# Designing an antibody Fv against a glutaredoxin domain

The binder covered a surface of loops and helices on a glutaredoxin domain-containing protein from Planctomycetota. This surface offered basic side chains, a partly hydrophobic patch and exposed loop backbone. All structures and outcomes here came from computation, not from binding experiments.

Target sequence: MNPTGELLVFTQETCPKCDEAKKKLKAAGMEYKEIRVDTIEGRAEFALHISSINTTPAFYYNGAEYRKVEDVLKQRGK

Starting Fv: VH: QVQLVQSGAEVKKPGSSVKVSCKASGGSFSNELYGFSWVRQAPGQGLEWMGGIIPQIDKANYAQKFQGRVTITADESTSTAYMELSSLRSEDTAVYYCARPNMSSSKTVWGQGTTVTVSS VL: DIQMTQSPSSVSTSVGDRVTITCRASQDIDDDLAWYQQKPGKAPKLLIYDADSLESGVPSRFSGSGSGTDFTLTISTLQPEDFATYYCQQSFTSAWTFGGGTKVDIK

Structure prediction before any mutation:
């Protein structure tokens, strides 16, 4: 289980949407742990947290998975 | 460029099973996550997703309609996915496609299709 | 499941006409939408991915637009080879769904 309050961001090397999402998170001052799914360890983390999303970026925050960074940012303000 | 080649057409009797293969070749596969999805199309009908698998993490999922009758597996070492449909009926007559989703976009590569005919 | 409502189901039209096909998703799917062309006896052919990106080798008369829930495929000047059935498809989740299709027929 991921600790409450830690945002996991699943990315891969060639991913413009991943780069854009990271920029938005930095601009919002939201800390996150980047997990590269093009590594063996990153694949294992992806399998543990993500069930219904098969693309990057994917986000895991407070027990829920998200496809869009904007939806994660909404959770922070609530 | 990734290419998907499927096994040949099959004629099956009701109550039997069919197993269709889909081999991926070309492109770069080193550390990248990839998947296989299976879609069928009955004569005169639309496209229907059956299920998919991410071989590298052995994660398979199925459309509710096919749960219990379909099994999707993969062999990562040969870059080949398989779809097995059991208890065949005449309404399972269709073209079965494999498709490979791109993990960073909605761009998808499709196999050529495999015709499965179920008749007495 | 994400439902994809595609309209119209068919259109009778002429070479040179502008054709517009729409898809509505039952929830926000960002731009995770593709458009396909299918001719009888053939596999679906990708036209547009990421809602508005033109696939390599596809003529520029095809264009896509939209994000969120409402998406449009446009054929600006219909050609004889464009008579076919068109489908939208969401890939926002691993459980893909397709629109019901739009048959574009000669008038």
């Amino acid at each position: 289980m991921n600790p409450t309050g830690e945002l996991l961001v699943f990315t891969q090397e060639t991913c413009p949407k991943c780069d854009e999402a990271k920029k938005k998170l930095k601009a919002a001052g939201m800390e996150y742990k980047e997990i590269r799914v093009d590594t063996i360890e990153g694949r294992a983390e992806f399998a543990l947290h993500i069930s219904s999303i098969n693309t990057t970026p994917a986000f895991y925050y407070n027990g829920a998975e998200y496809r869009k960074v904007e939806d994660v940012l909404k959770q922070r303000g609530k | 460029q990734v290419q998907l080649v499927q096994s040949g057409a099959e004629v099956k009797k009701p109550g039997s099973s069919v197993k269709v293969s889909c081999k991926a070749s070309g492109g770069s596969f080193s550390n990248e996550l990839y998947g296989f999805s299976w879609v069928r199309q009955a004569p005169g009908q639309g496209l229907e997703w059956m299920g998919g698998i991410i071989p590298q993490i052995d994660k398979a999922n199925y459309a509710q309609k096919f749960q219990g009758r379909v099994t999707i597996t993969a062999d990562e070492s040969t870059s080949t996915a398989y779809m097995e449909l059991s208890s065949l009926r005449s309404e399972d007559t269709a073209v079965y496609y494999c498709a490979r989703p791109n993990m960073s976009s909605s761009k998808t590569v499709w196999g050529q299709g495999t015709t499965v005919t179920v008749s007495s | 499941d994400i439902q994809m409502t595609q309209s119209p189901s068919s259109v009778s039209t002429s070479v040179g006409d502008r054709v517009t096909i729409t898809c509505r998703a039952s929830q926000d799917i960002d731009d995770d939408l593709a458009w396909y062309q299918q001719k009888p006896g053939k596999a679906p052919k990708l036209l547009i991915y990421d809602a508005d990106s033109l696939e390599s080798g596809v003529p520029s008369r095809f264009s896509g637009s939209g994000s969120g829930t409402d998406f449009t495929l446009t054929i600006s000047t219909l050609q004889p080879e464009d008579f076919a059935t068109y489908y939208c498809q969401q890939s926002f989740t691993s459980a893909w769904t397709f629109g019901g299709g739009t048959k574009v027929d000669i008038k």

Numbering is sequential along each chain. HC and LC mark the binder's heavy and light chains, and unmarked residues belong to the target. Each variant was built from and compared with the parent, the best design up to that point.

## 1. HC 105 and LC 31

Swapping S to Y at HC position 105 and D to Y at LC position 31 was computed to be unfavorable. HC S105 had made no steady contact, whereas LC D31 had formed a salt bridge with K17. The variant could not be placed confidently on the target. Losing the charge may have mattered, as may the added bulk at either site.

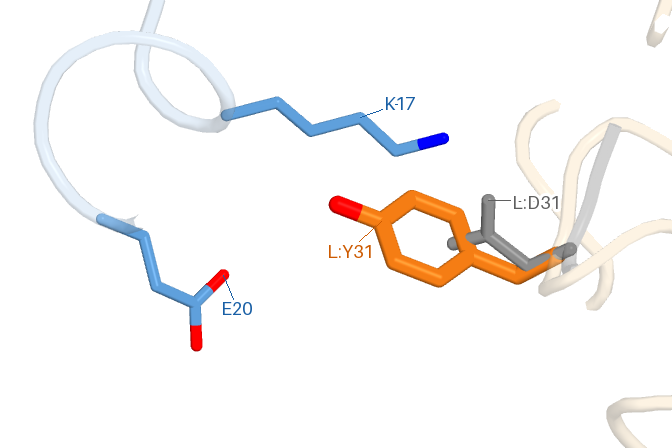
D to Y at LC position 31 near K17 and E20, with the old side chain gray, the new one orange and target residues blue. Dashes in these pictures mark polar contacts in a single prediction; the discussion ignores those that don't recur across predictions.

## 2. HC 59, HC 103 and LC 30

With K to L at HC position 59, M to Q at HC position 103 and D to E at LC position 30, the variant ranked far worse. In the parent, HC K59 hydrogen-bonded to the I50 backbone, HC M103 lay against N54 and paired backbones with T56, and LC D30 touched K68. No reliable pose emerged. Leucine's side chain cannot donate a hydrogen bond and glutamine is more polar than methionine, but no single swap could be blamed.

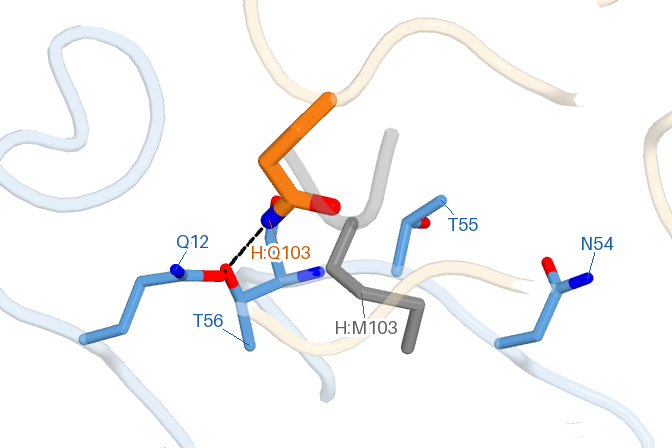
M to Q at HC position 103, with Q12, N54, T55 and T56.

## 3. HC 54 and LC 94

The variant carrying I to T at HC position 54 and S to P at LC position 94 scored far below the parent. Both original residues had rested against N54, and LC S94 had shared a backbone hydrogen bond with S52. The new pose was uncertain. Threonine offers less hydrophobic surface, while proline lacks an amide hydrogen and could have disrupted the backbone pairing.

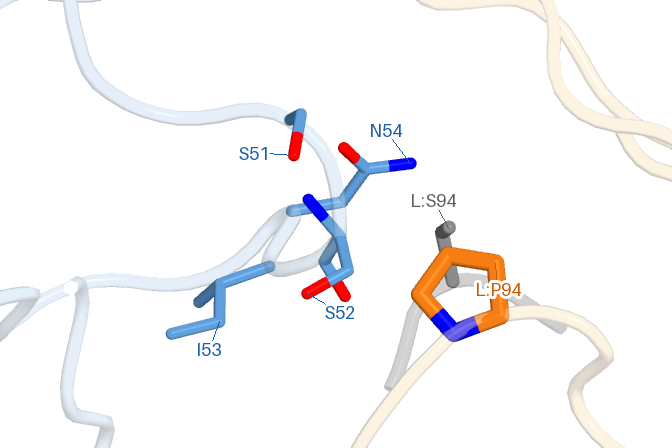
S to P at LC position 94 beside S51, S52, I53 and N54, with the variant laid onto the parent's pose.

## 4. HC 31 and HC 103

Changing N to L at HC position 31 and M to Y at HC position 103 was predicted to make the Fv bind far more weakly. HC N31 had touched D38 and hydrogen-bonded to R43 through its backbone. With no dependable pose, new contacts could not be read. A rigid ring may have fitted poorly where flexible methionine met N54, though the leucine could also have contributed.

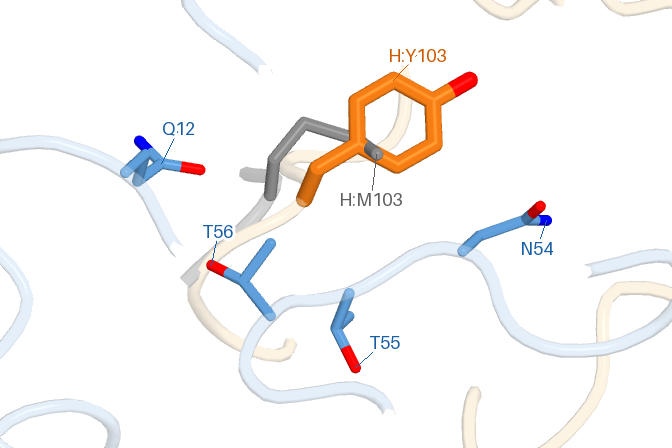
M to Y at HC position 103, with Q12, N54, T55 and T56.

## 5. HC 30 and HC 57

S to T at HC position 30, together with I to M at HC position 57, ranked worse. Branched HC I57 had covered R43, F46 and A47, but methionine kept only F46, suggesting a poorer fit. HC position 30 lost its faint touch on R43. Contacts with D38, C15 and, from LC D30, K68 also disappeared, although HC M103 reached T55.

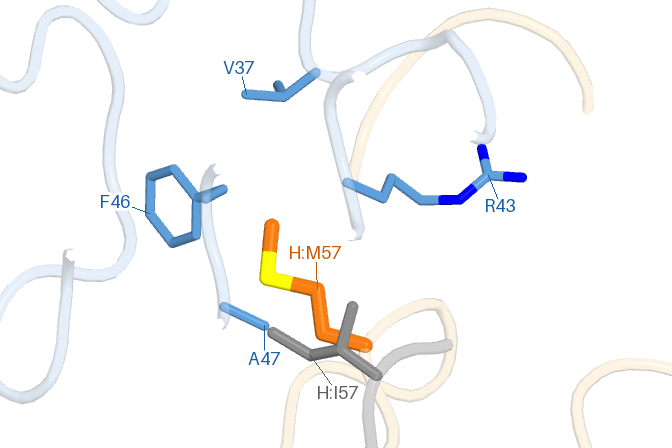
I to M at HC position 57, with V37, R43, F46 and A47.

## 6. HC 59 and LC 28

Combining K to L at HC position 59 with D to Q at LC position 28 was computed to be strongly unfavorable. The swaps removed the amine that bonded to the I50 backbone and the acid that paired with K68, and the pose was unresolved. Both variants with this leucine had fared badly, which implicated it without isolating it.

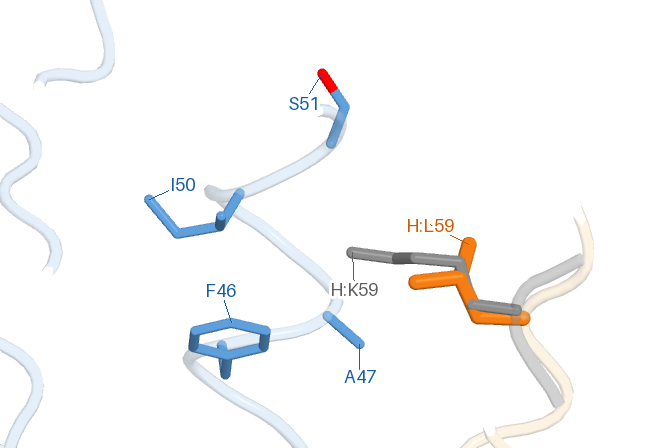
K to L at HC position 59 near F46, A47, I50 and S51, with the variant laid onto the parent's pose.

## 7. HC 54 and LC 32

I to T at HC position 54 and D to E at LC position 32 together scored below the parent. LC D32 had bridged K17 and R67, and the variant gave no trustworthy pose. Glutamate kept the charge, but its extra length may have spoiled the geometry. Alternatively, threonine may have packed less well on N54.

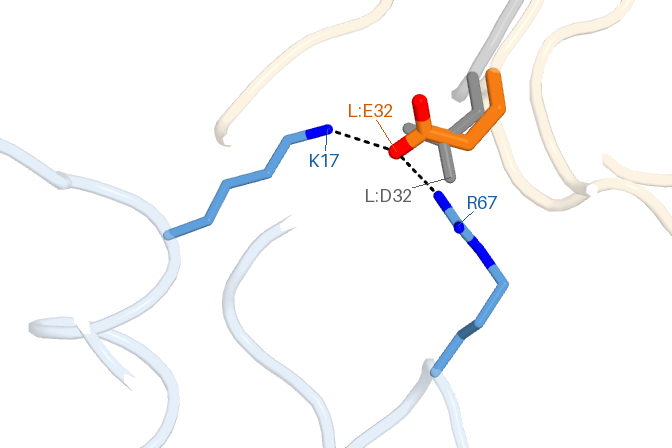
D to E at LC position 32, with K17 and R67.

## 8. HC 36 and HC 106

With F to Y at HC position 36 and S to P at HC position 106, the variant was predicted to bind far more tightly, and it became the parent. Neither position contacted the target steadily before or after. Elsewhere, the HC L33 backbone hydrogen-bonded to Q12, HC S104 settled against Q12, and LC D50 formed a salt bridge with K17. The effect was probably indirect, perhaps through proline stiffening CDR-H3 or tyrosine adjusting the packing beneath CDR-H1.

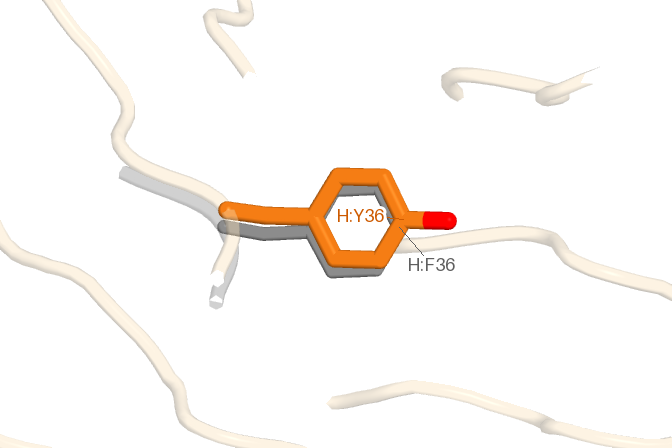
F to Y at HC position 36, with no target residue close enough to draw.

## 9. HC 31 and HC 58

Swapping N to G at HC position 31 and D to G at HC position 58 ranked far worse. HC G31 only grazed D38 and lacked the earlier backbone bond to R43. HC position 58 had no steady contact in either form. Glycines can loosen loops, but the contacts alone did not explain so large a drop.

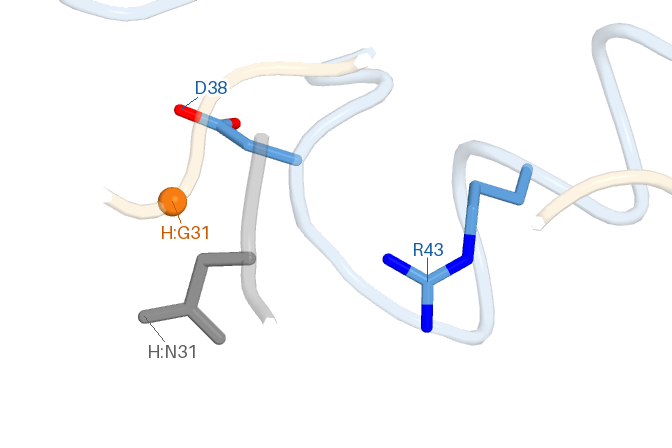
N to G at HC position 31, with D38 and R43.

## 10. HC 31 and LC 95

N to G at HC position 31, paired with A to V at LC position 95, scored about level with the parent, which was retained. Glycine lost the D38 packing but kept the backbone bond to R43, and LC position 95 stayed out of contact. HC K59 traded I50 for hydrogen bonds to the I53 backbone and N54, and HC N61 also bonded to N54. Glycine's tolerance here cast suspicion on the HC position 58 swap in variant 9.

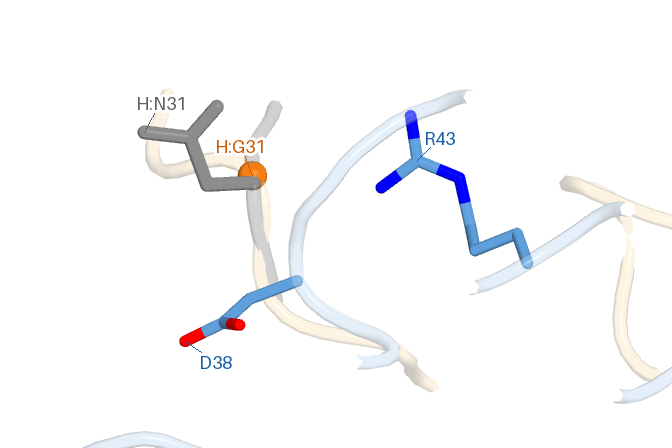
N to G at HC position 31, drawn with D38 and R43.

## 11. HC 31, HC 35 and HC 101

Three HC swaps, N to G at position 31, G to V at position 35 and P to A at position 101, were computed to be strongly favorable and were carried forward. HC G31 made no steady contact, and HC position 101 still made none. HC V35, however, packed against N54, plausibly filling space that glycine had left empty.

HC L33 gained packing on Q12 and D38, losing F46 and its backbone bond to Q12. HC I57 left A47, and HC N61 bonded to the S51 backbone. The gain could not be assigned to one swap.

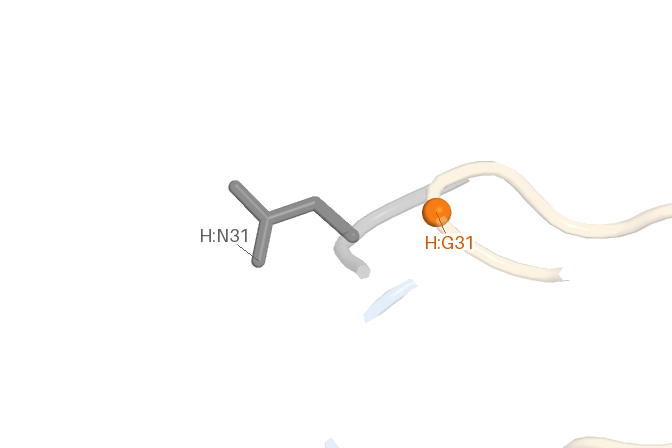
N to G at HC position 31, with the old binder laid onto the new pose and no target residue close enough to draw.

## 12. LC 29 and LC 95

I to V at LC position 29 and A to V at LC position 95 ranked about the same as the parent and were not kept. Neither site engaged the target before or after these conservative swaps. HC I57 regained A47 and HC M103 reached T55, without evident benefit.

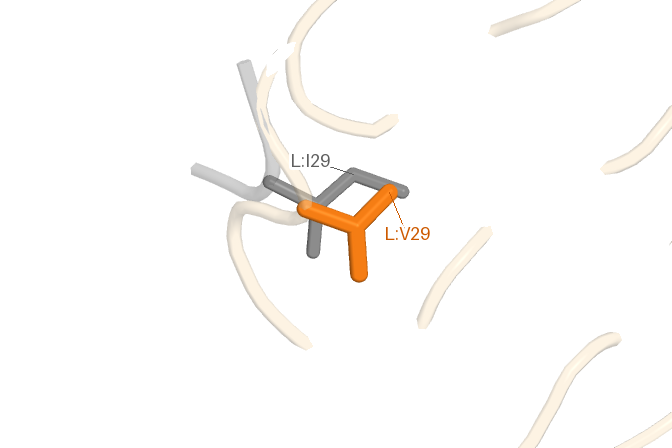
I to V at LC position 29, with no target residue in drawing range.

## 13. HC 29 and HC 55

F to I at HC position 29 with P to A at HC position 55 was computed to be roughly neutral, so the parent stayed. Both positions lacked steady contacts throughout. New packing of HC I54 on F46 and HC M103 on T55 brought no net gain.

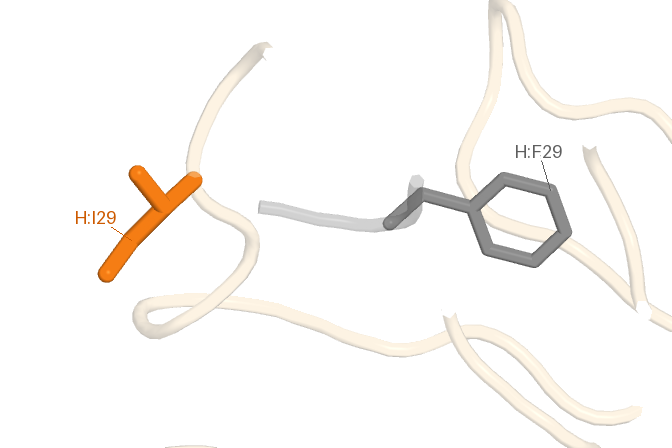
F to I at HC position 29, with the old binder laid onto the new pose and no target residue close enough to draw.

## 14. HC 55 and HC 108

The variant with P to A at HC position 55 and T to L at HC position 108 scored above the parent and replaced it. Neither site touched the target steadily in either design. HC I54 again reached F46, perhaps because removing the neighboring proline relaxed CDR-H2. HC M103 added packing on T55 and T56, while HC N61 lost its bond to S51. Comparison with variant 13 suggested that the leucine helped, or that the swap at HC position 29 had masked a benefit.

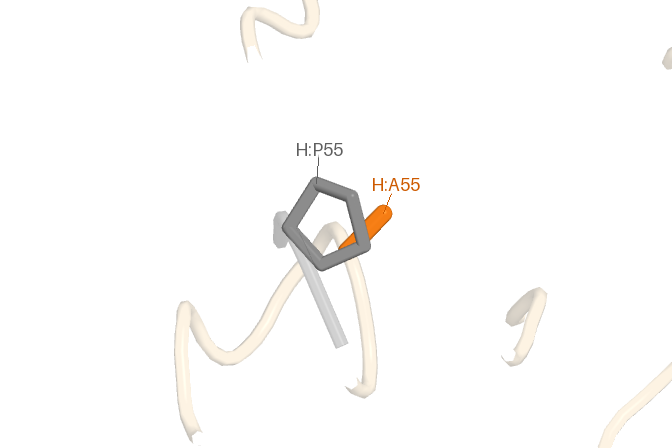
P to A at HC position 55, with no target residue near enough to show.

## 15. HC 54 and LC 92

I to T at HC position 54 and F to D at LC position 92 ranked far worse and were discarded. Threonine lost F46 and scarcely reached N54. Aspartate replaced the ring's packing on R67 and K68 with salt bridges to both and a backbone bond to R67. LC W96 gained a hydrogen bond to N54, but HC N61 lost its own, and LC S94 parted from S52. Exposed salt bridges may not have repaid the lost packing, though the threonine had accompanied a decline every time it appeared.

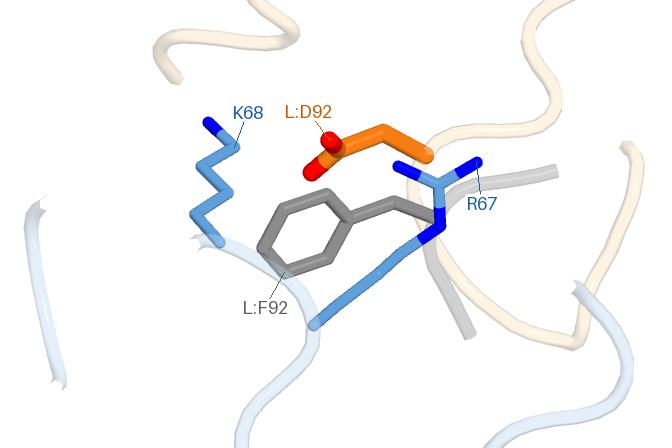
F to D at LC position 92, with R67 and K68.

## The resulting design

Variant 14 was the best overall, ranking far better than the start with a confidently predicted interface. It carried HC G31, V35, Y36, A55, A101, P106 and L108, with an unchanged LC.

Final Fv: VH: QVQLVQSGAEVKKPGSSVKVSCKASGGSFSGELYVYSWVRQAPGQGLEWMGGIIAQIDKANYAQKFQGRVTITADESTSTAYMELSSLRSEDTAVYYCARANMSSPKLVWGQGTTVTVSS VL: DIQMTQSPSSVSTSVGDRVTITCRASQDIDDDLAWYQQKPGKAPKLLIYDADSLESGVPSRFSGSGSGTDFTLTISTLQPEDFATYYCQQSFTSAWTFGGGTKVDIK

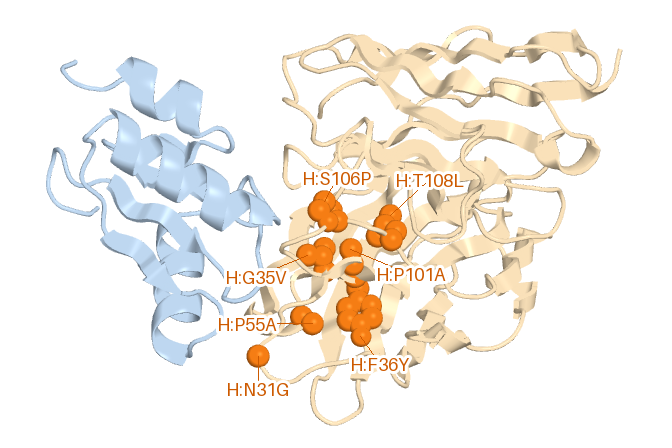
The whole final complex, with the target pale blue, the binder pale orange and side chains differing from the start as orange spheres.

## What this target wants

The predictions favored aspartates at LC positions 28, 30, 31, 32 and 50 facing K17, R67 and K68, with aromatic LC F92 lying against the latter two. They favored branched hydrophobic side chains at HC L33, I54 and I57 over the region spanning V37, R43 and F46.

Along the loop from I50 to T56, the preferred design used hydrogen-bonding side chains at HC K59 and N61, packing from HC M103, HC P106 and LC W96, and backbone pairing through HC M103 and LC S94. HC N102 and S104 supplied hydrogen bonds near Q12.

Because swaps always came in combination, the cautions are inferences. The predictions argued against shrinking HC I54, removing the amine of HC K59, replacing HC I57 or M103, placing glycine at HC position 58 or proline at LC position 94, and disturbing the LC aspartates or LC F92. They favored keeping the established contacts and tuning the HC loop positions around them.